# Designing a minibinder against a WapI family immunity protein

A tryptophan, its broad indole ring set on a helix between a tyrosine and an aspartate, marks this site on a WapI family immunity protein from Enterocloster aldenensis. The binder is a helical chain of 77 residues. However believable they look, all structures and binding effects here are computed, not measured.

Target sequence: MEQHGGCGLGHGGCGDCIEGEAMILKGDNQEIELKVTGYEYPHPTKSYWDNNWLMLYCGKKFGGYTAANRLACFLTVELKRLHCLLEEFSSGRSDGFDWGGTEPNLAISMRRRQDVCTLDILCYLEDGEEMPGETEAFHKEASNGDIQLLKEFCMEALEQYPERNVGVR

Starting binder: DEARELVRRFYESLEDDDPDLDPGAYERFYAGMREVYAAARKAFPTRKGRNAFMDEELPESDAILRRIDASQARRRR

Predicted starting complex, target first:
Amino acid sequence: MEQHGGCGLGHGGCGDCIEGEAMILKGDNQEIELKVTGYEYPHPTKSYWDNNWLMLYCGKKFGGYTAANRLACFLTVELKRLHCLLEEFSSGRSDGFDWGGTEPNLAISMRRRQDVCTLDILCYLEDGEEMPGETEAFHKEASNGDIQLLKEFCMEALEQYPERNVGVR
Amino acid sequence: DEARELVRRFYESLEDDDPDLDPGAYERFYAGMREVYAAARKAFPTRKGRNAFMDEELPESDAILRRIDASQARRRR
Repeated sequence: MEQHGGCGLGHGGCGDCIEGEAMILKGDNQEIELKVTGYEYPHPTKSYWDNNWLMLYCGKKFGGYTAANRLACFLTVELKRLHCLLEEFSSGRSDGFDWGGTEPNLAISMRRRQDVCTLDILCYLEDGEEMPGETEAFHKEASNGDIQLLKEFCMEALEQYPERNVGVR
Repeated sequence: DEARELVRRFYESLEDDDPDLDPGAYERFYAGMREVYAAARKAFPTRKGRNAFMDEELPESDAILRRIDASQARRRR
């Protein structure tokens, strides 16, 4: 229901959309939850870089380990790029991609080999301070449903938080 | 300073590529941009300072990104 600029948890849609739910990807004893929650700086300025950082909520549940954070780690245009890569991959025009944001906190990779698709997500929850150690990657064989969830994550976020070029030029 | 030298090398590398004609240019642009930002992260302690540096030193980044975006959209057909 919530794939056309709409959001919310209810059936039937509405004109004043409720915030969309987080995307949840489930693997073998692993779960990642992602949601773009806004711009880092909601009031646009003449600075392209001020205007286009997106805030990401990321939650991880890996076995008994549970953690979450909010991070401004990629730009609107980088999310557009991720959507394009996903569309090329799902259409069969590519057999793999690697994507990462300007900050190193989130990286997503997909590969197709012998009609098996794999999804790998690396997410560091640290905001640039000391890293306690290597982080475990999310990994699964991706279904078409998983790919669709990723595409919807991108489109829903960009519908709510499009690229802003206010005052530029 | 080191960040400004990275910016100079980044612009020099872009002059040789046309992102509309070379699929690898998109990857090289983003890799270069991330490298410049990593240098800005070391040079400026605040996000605002880093953003100001990027706006000042990479004033064409939004135009380049829009060109890459448009090229990506054409390839989806």

Each variant is made from the running best and compared with it.

## Helices 2 and 4

With glutamate in place of the binder's Tyr26 and alanine in place of Ser61, is predicted binding up, down or flat? Up. Tyr26 rests against the target's Arg81, whereas glutamate forms a salt bridge with it. Ser61 only grazes the target's Trp49, and alanine makes no lasting contact. The charge pair is a plausible reason, though neither change is tested alone. Both are carried forward.

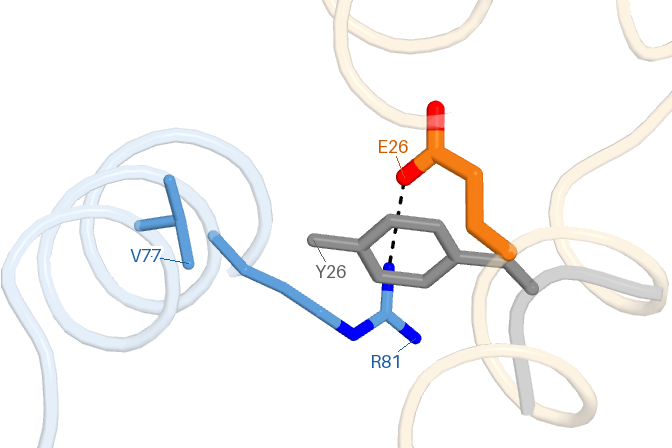
Glutamate in place of Tyr26 near the target's Val77 and Arg81, with the old side chain gray, the new one orange and target residues blue. Only one of the repeated predictions is pictured each time, with dashes for its possible hydrogen bonds; the discussion ignores those that don't recur across predictions.

## Helix 3 and the target's Trp49 region

Where is a variant with lysine in place of both Asp55 and Arg66 predicted to land relative to the running best? Far below it. The binder's Asp55 hydrogen-bonds to the target's Ser47 and to the backbone of Tyr48 and Trp49, while Arg66 has no stable partner. The variant cannot be placed reliably, so its contacts are unknown.

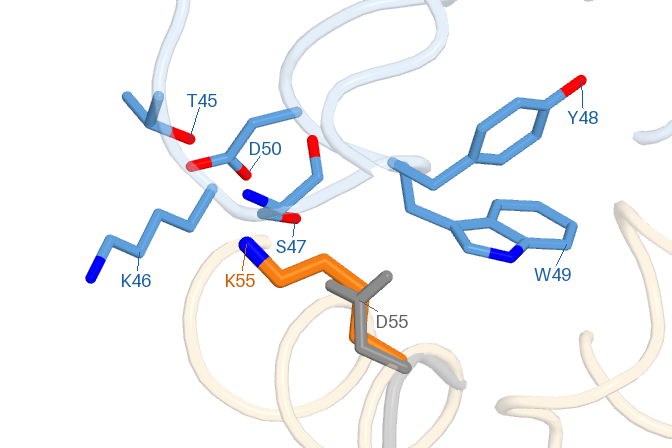
Lysine in place of Asp55, laid onto the earlier pose beside target residues Thr45 through Asp50.

Can arginine in place of the binder's Lys48 out-bind the running best in the prediction? No, it ties. Either side chain lies against the target's Tyr41 and forms a salt bridge with Asp50, so the two seem interchangeable.

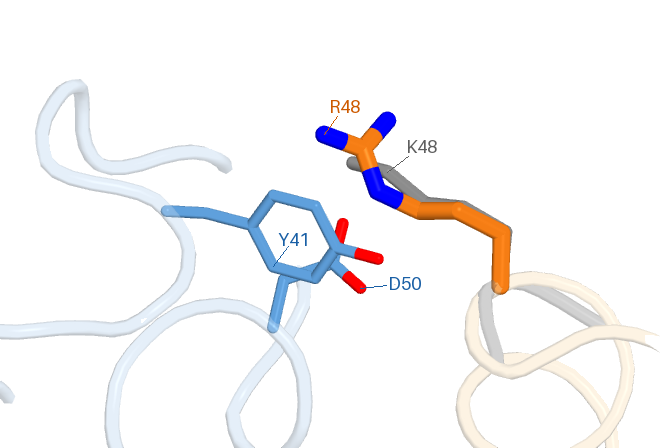
Arginine in place of Lys48, with the target's Tyr41 and Asp50.

Does lysine in place of the binder's Asp55, on its own, send predicted binding up, down or nowhere? Sharply down. Lysine gains a salt bridge with the target's Asp50 but gives up the hydrogen bonds to Ser47 and the neighboring backbone. A short carboxylate can accept hydrogen bonds from backbone amides and a lysine amine cannot, which probably explains the loss.

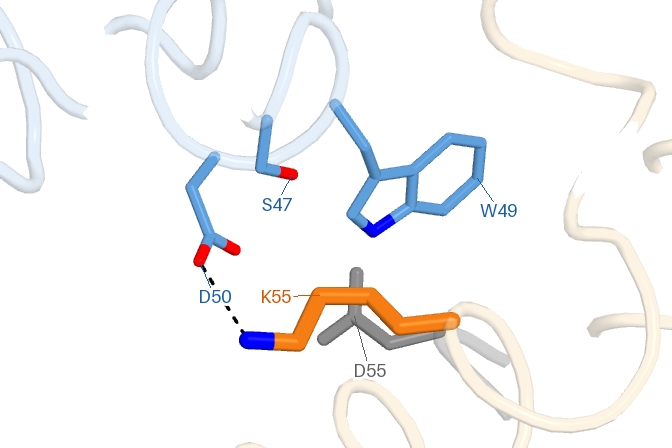
Lysine in place of Asp55 near the target's Ser47, Trp49 and Asp50, with the old binder laid onto the new pose.

Where does the prediction put lysine in place of Asp55 together with asparagine in place of Asp69? Far below the running best. Lysine again trades hydrogen bonds for the target's Asp50. The binder's position 69 exchanges a salt bridge with the target's Lys80 for a hydrogen bond to Glu163, whose charge it previously shared. The binder shifts, and its Glu26 loses the bridge to the target's Arg81. The lysine alone could account for the drop.

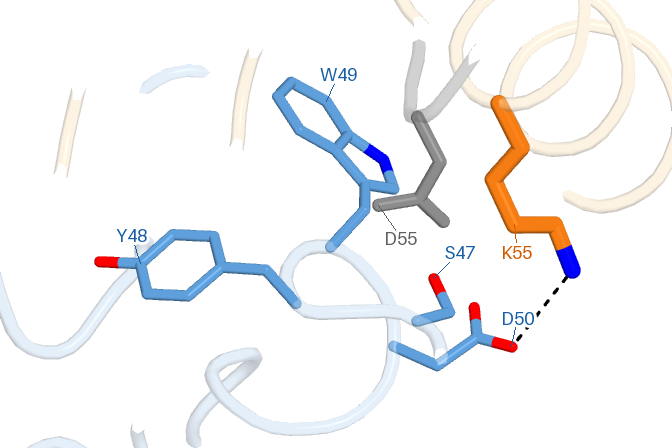
Lysine in place of Asp55, with the target's Ser47, Tyr48, Trp49 and Asp50.

## The flanking helices

Is a binder with arginine in place of Glu27 and valine in place of Arg66 expected to out-bind the running best? No, it ties. Position 27 only brushes the target's Arg81 with either charge, and neither residue at 66 holds a contact. Little seems to rest on them in this design.

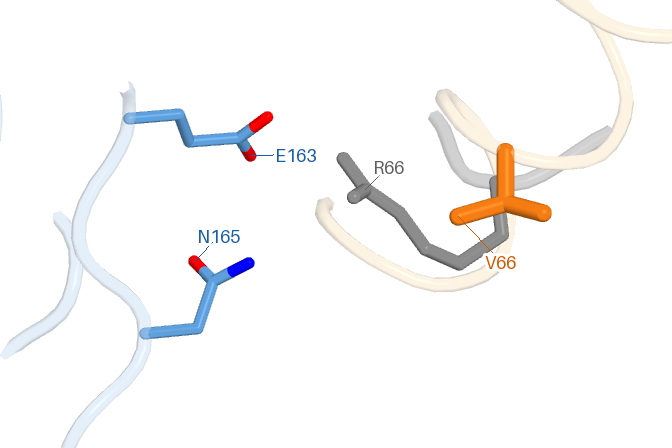
Valine in place of Arg66, near the target's Glu163 and Asn165.

Up, down or flat: how does asparagine in place of the binder's Leu65 affect computed binding? Flat. Leucine nestles against the target's Tyr48 and Val77. Asparagine still touches Val77 and hydrogen-bonds to Tyr48, perhaps offsetting the lost nonpolar contact.

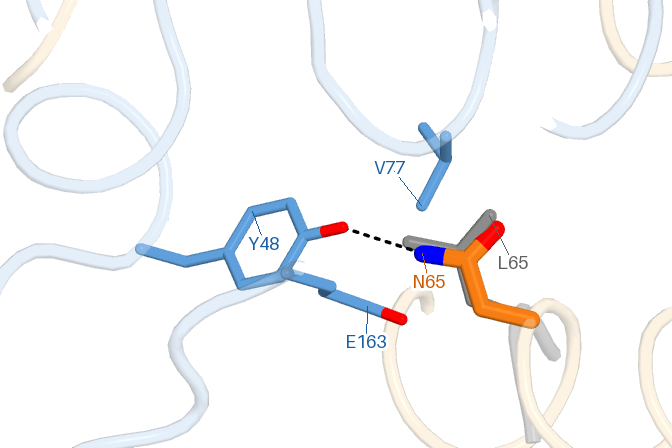
Asparagine in place of Leu65, with the target's Tyr48, Val77 and Glu163.

## Helix 3 and its neighbors

Where does leucine in place of Asn51, with histidine in place of Arg66, land in the prediction? Below the running best. The binder's Asn51 touches the target's Trp49 and hydrogen-bonds to Asp50 and Trp53. Leucine cannot make those bonds and leans on the target's Tyr41 and Trp53 instead. Histidine gains hydrogen bonds to the target's Glu163 and Asn165, so the leucine is the likelier cause, though it is not isolated.

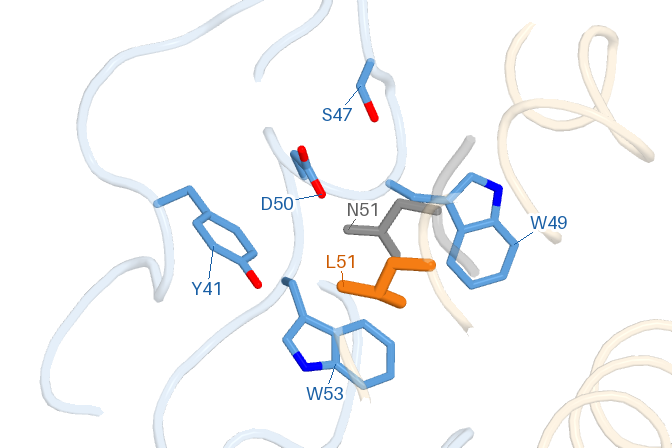
Leucine in place of Asn51, among the target's Tyr41, Ser47, Trp49, Asp50 and Trp53.

Can glutamate in place of Arg47, with threonine in place of Lys48, beat the running best in modelled binding? No, it falls short. The binder's Arg47 forms salt bridges with the target's Glu40 and Glu103, hydrogen-bonds to the Ala72 backbone and lies against Tyr41 and Trp53. Glutamate keeps only the Tyr41 contact and brings a like charge near Glu40, while threonine loses lysine's hold on Tyr41 and Asp50. This acidic patch appears to prefer long, positive partners.

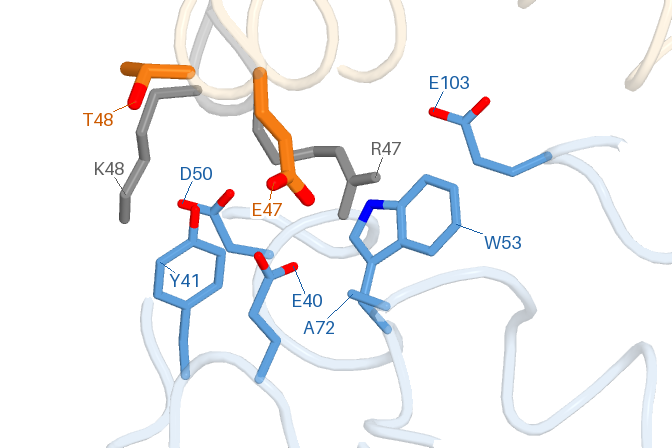
Glutamate in place of Arg47 and threonine in place of Lys48, facing the target's Glu40, Tyr41, Asp50, Trp53, Ala72 and Glu103.

Is predicted binding up, down or flat with glutamine in place of Glu26 and phenylalanine in place of Met54? Down, by a wide margin. Glutamine gives up the salt bridge with the target's Arg81. Phenylalanine meets the target's Trp49 as methionine does, but the binder's Tyr37 loses contact with that tryptophan, and Asp55 loses its bond to the Trp49 backbone. The rigid ring may crowd the spot, although either change could be responsible.

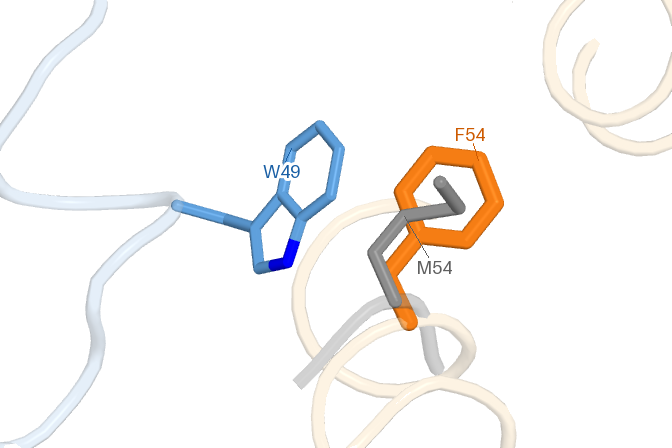
Phenylalanine in place of Met54, beside the target's Trp49.

Where is arginine in place of Lys48, with isoleucine in place of Asp62, expected to land? Above the running best. Arginine keeps lysine's contacts with the target's Tyr41 and Asp50. The binder's Asp62 touches the target's Val168, whereas isoleucine settles against Tyr48, a natural partner for a nonpolar side chain. Since the arginine alone ties, the gain probably comes from isoleucine. Both changes are carried forward.

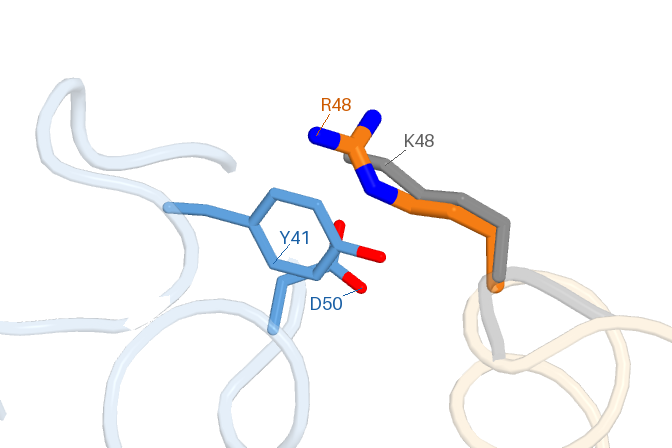
Arginine in place of Lys48, next to the target's Tyr41 and Asp50.

## Around the tyrosines of helix 2

Can phenylalanine in place of Tyr37, with asparagine in place of Gln72, out-bind the running best in the model? No, it falls short. Either ring at the binder's position 37 touches the target's Trp49, Trp53 and Thr102. The shorter asparagine scarcely reaches the target's Cys84, which glutamine lies against. That lost reach may matter, but the changes are not separated.

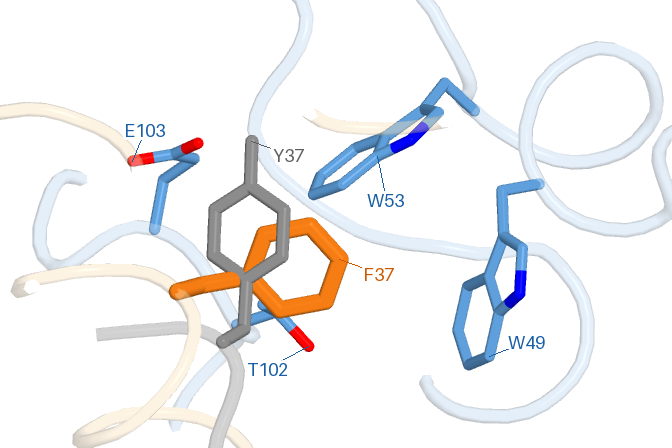
Phenylalanine in place of Tyr37, with the target's Trp49, Trp53, Thr102 and Glu103.

With phenylalanine in place of both Tyr30 and Tyr37, is computed binding up, down or flat? Flat. The binder's ring at 30 stays against the target's Glu78 and Arg81, and the ring at 37 keeps Trp53 and Thr102 while leaving Trp49. The hydroxyls seem dispensable, which points toward the asparagine as the previous variant's weakness.

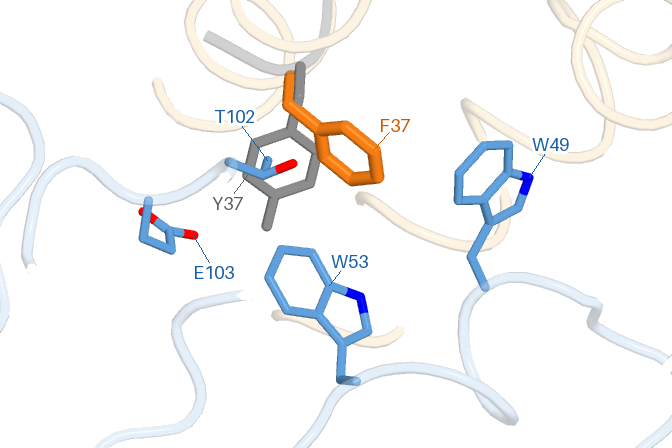
Phenylalanine in place of Tyr37, near the target's Trp49, Trp53, Thr102 and Glu103.

## Helix 4, helix 3 and the chain ends

Where does the prediction place tyrosine in place of Leu65 together with lysine in place of Arg66? Below the running best. Tyrosine keeps leucine's contacts with the target's Tyr48 and Val77. In this running best, the binder's Arg66 forms a salt bridge with the target's Glu163 and a hydrogen bond with Asn165, and lysine makes neither. Either that loss or tyrosine's bulk could explain the result.

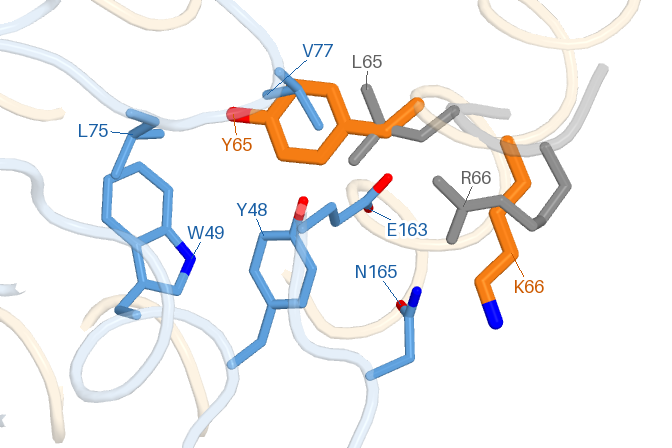
Tyrosine in place of Leu65 and lysine in place of Arg66, with the target's Tyr48, Trp49, Leu75, Val77, Glu163 and Asn165.

Is isoleucine in place of Arg47, with histidine in place of Arg76, predicted to out-bind the running best? No, it falls far short. Isoleucine merely touches the target's Glu40, without arginine's salt bridges, backbone bond or aromatic contacts. The binder's Arg76 only skims the target's His83 and Cys84, while histidine rests on Cys84 and Glu87. Losing Arg47 is the more likely cause.

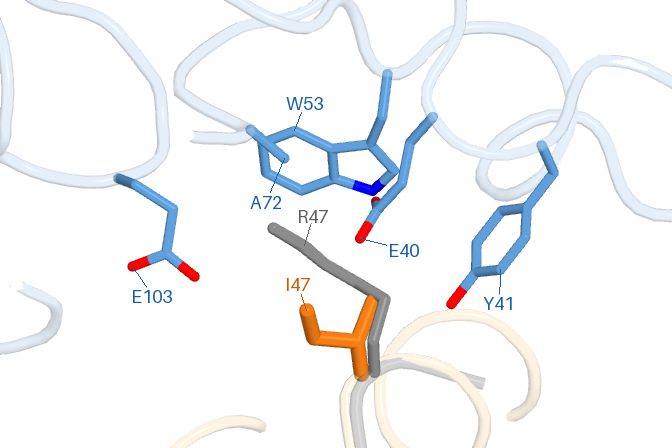
Isoleucine in place of Arg47, facing the target's Glu40, Tyr41, Trp53, Ala72 and Glu103.

Up, down or flat: what does serine in place of the binder's Asp1 do to predicted binding? Up. Neither residue has a lasting contact with the target, so the contacts do not explain the gain. The change is kept.

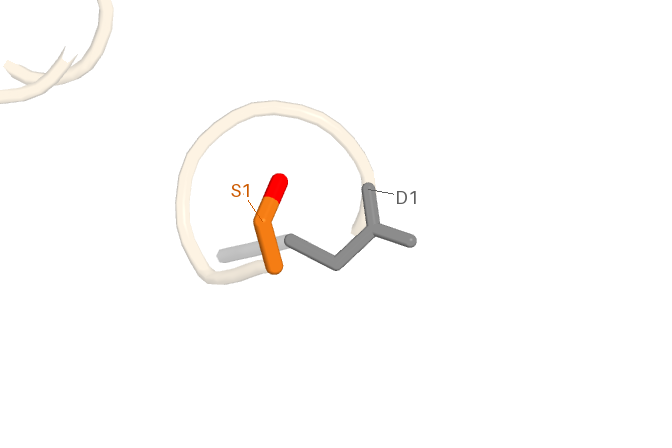
Serine in place of Asp1, with no target residue close enough to draw.

## The whole interface

That variant is the best overall and is predicted to bind far better than the start. It carries Ser1, Glu26, Arg48, Ala61 and Ile62.

Final binder: SEARELVRRFYESLEDDDPDLDPGAEERFYAGMREVYAAARKAFPTRRGRNAFMDEELPEAIAILRRIDASQARRRR

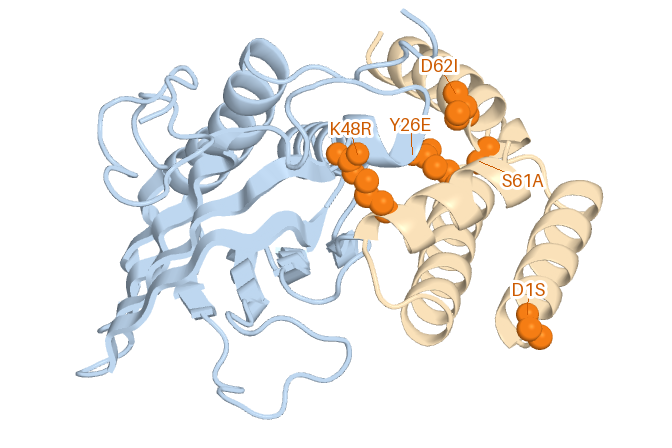
The final complex, with the target pale blue, the binder pale orange and side chains that differ from the start as orange spheres.

The predictions favor a binder that surrounds the target's Trp49 with nonpolar contacts and well-placed hydrogen bonds. The clearest case is the binder's Asp55, bonded to the target's Ser47 and nearby backbone. Paired changes also support Asn51 facing the target's Asp50 and Trp53, Arg47 between its Glu40 and Glu103, and a flexible Met54 against its Trp49.

Further out, they favor glutamate at binder position 26 for the target's Arg81, isoleucine at 62 for its Tyr48, and either lysine or arginine at 48. Positions 30 and 37 accept tyrosine or phenylalanine, and 65 accepts leucine or asparagine.

Above all, they advise against lysine at binder position 55. With less certainty, they discourage an acidic or nonpolar residue at 47, leucine at 51, larger rings at 54 or 65, and a shorter side chain at 72.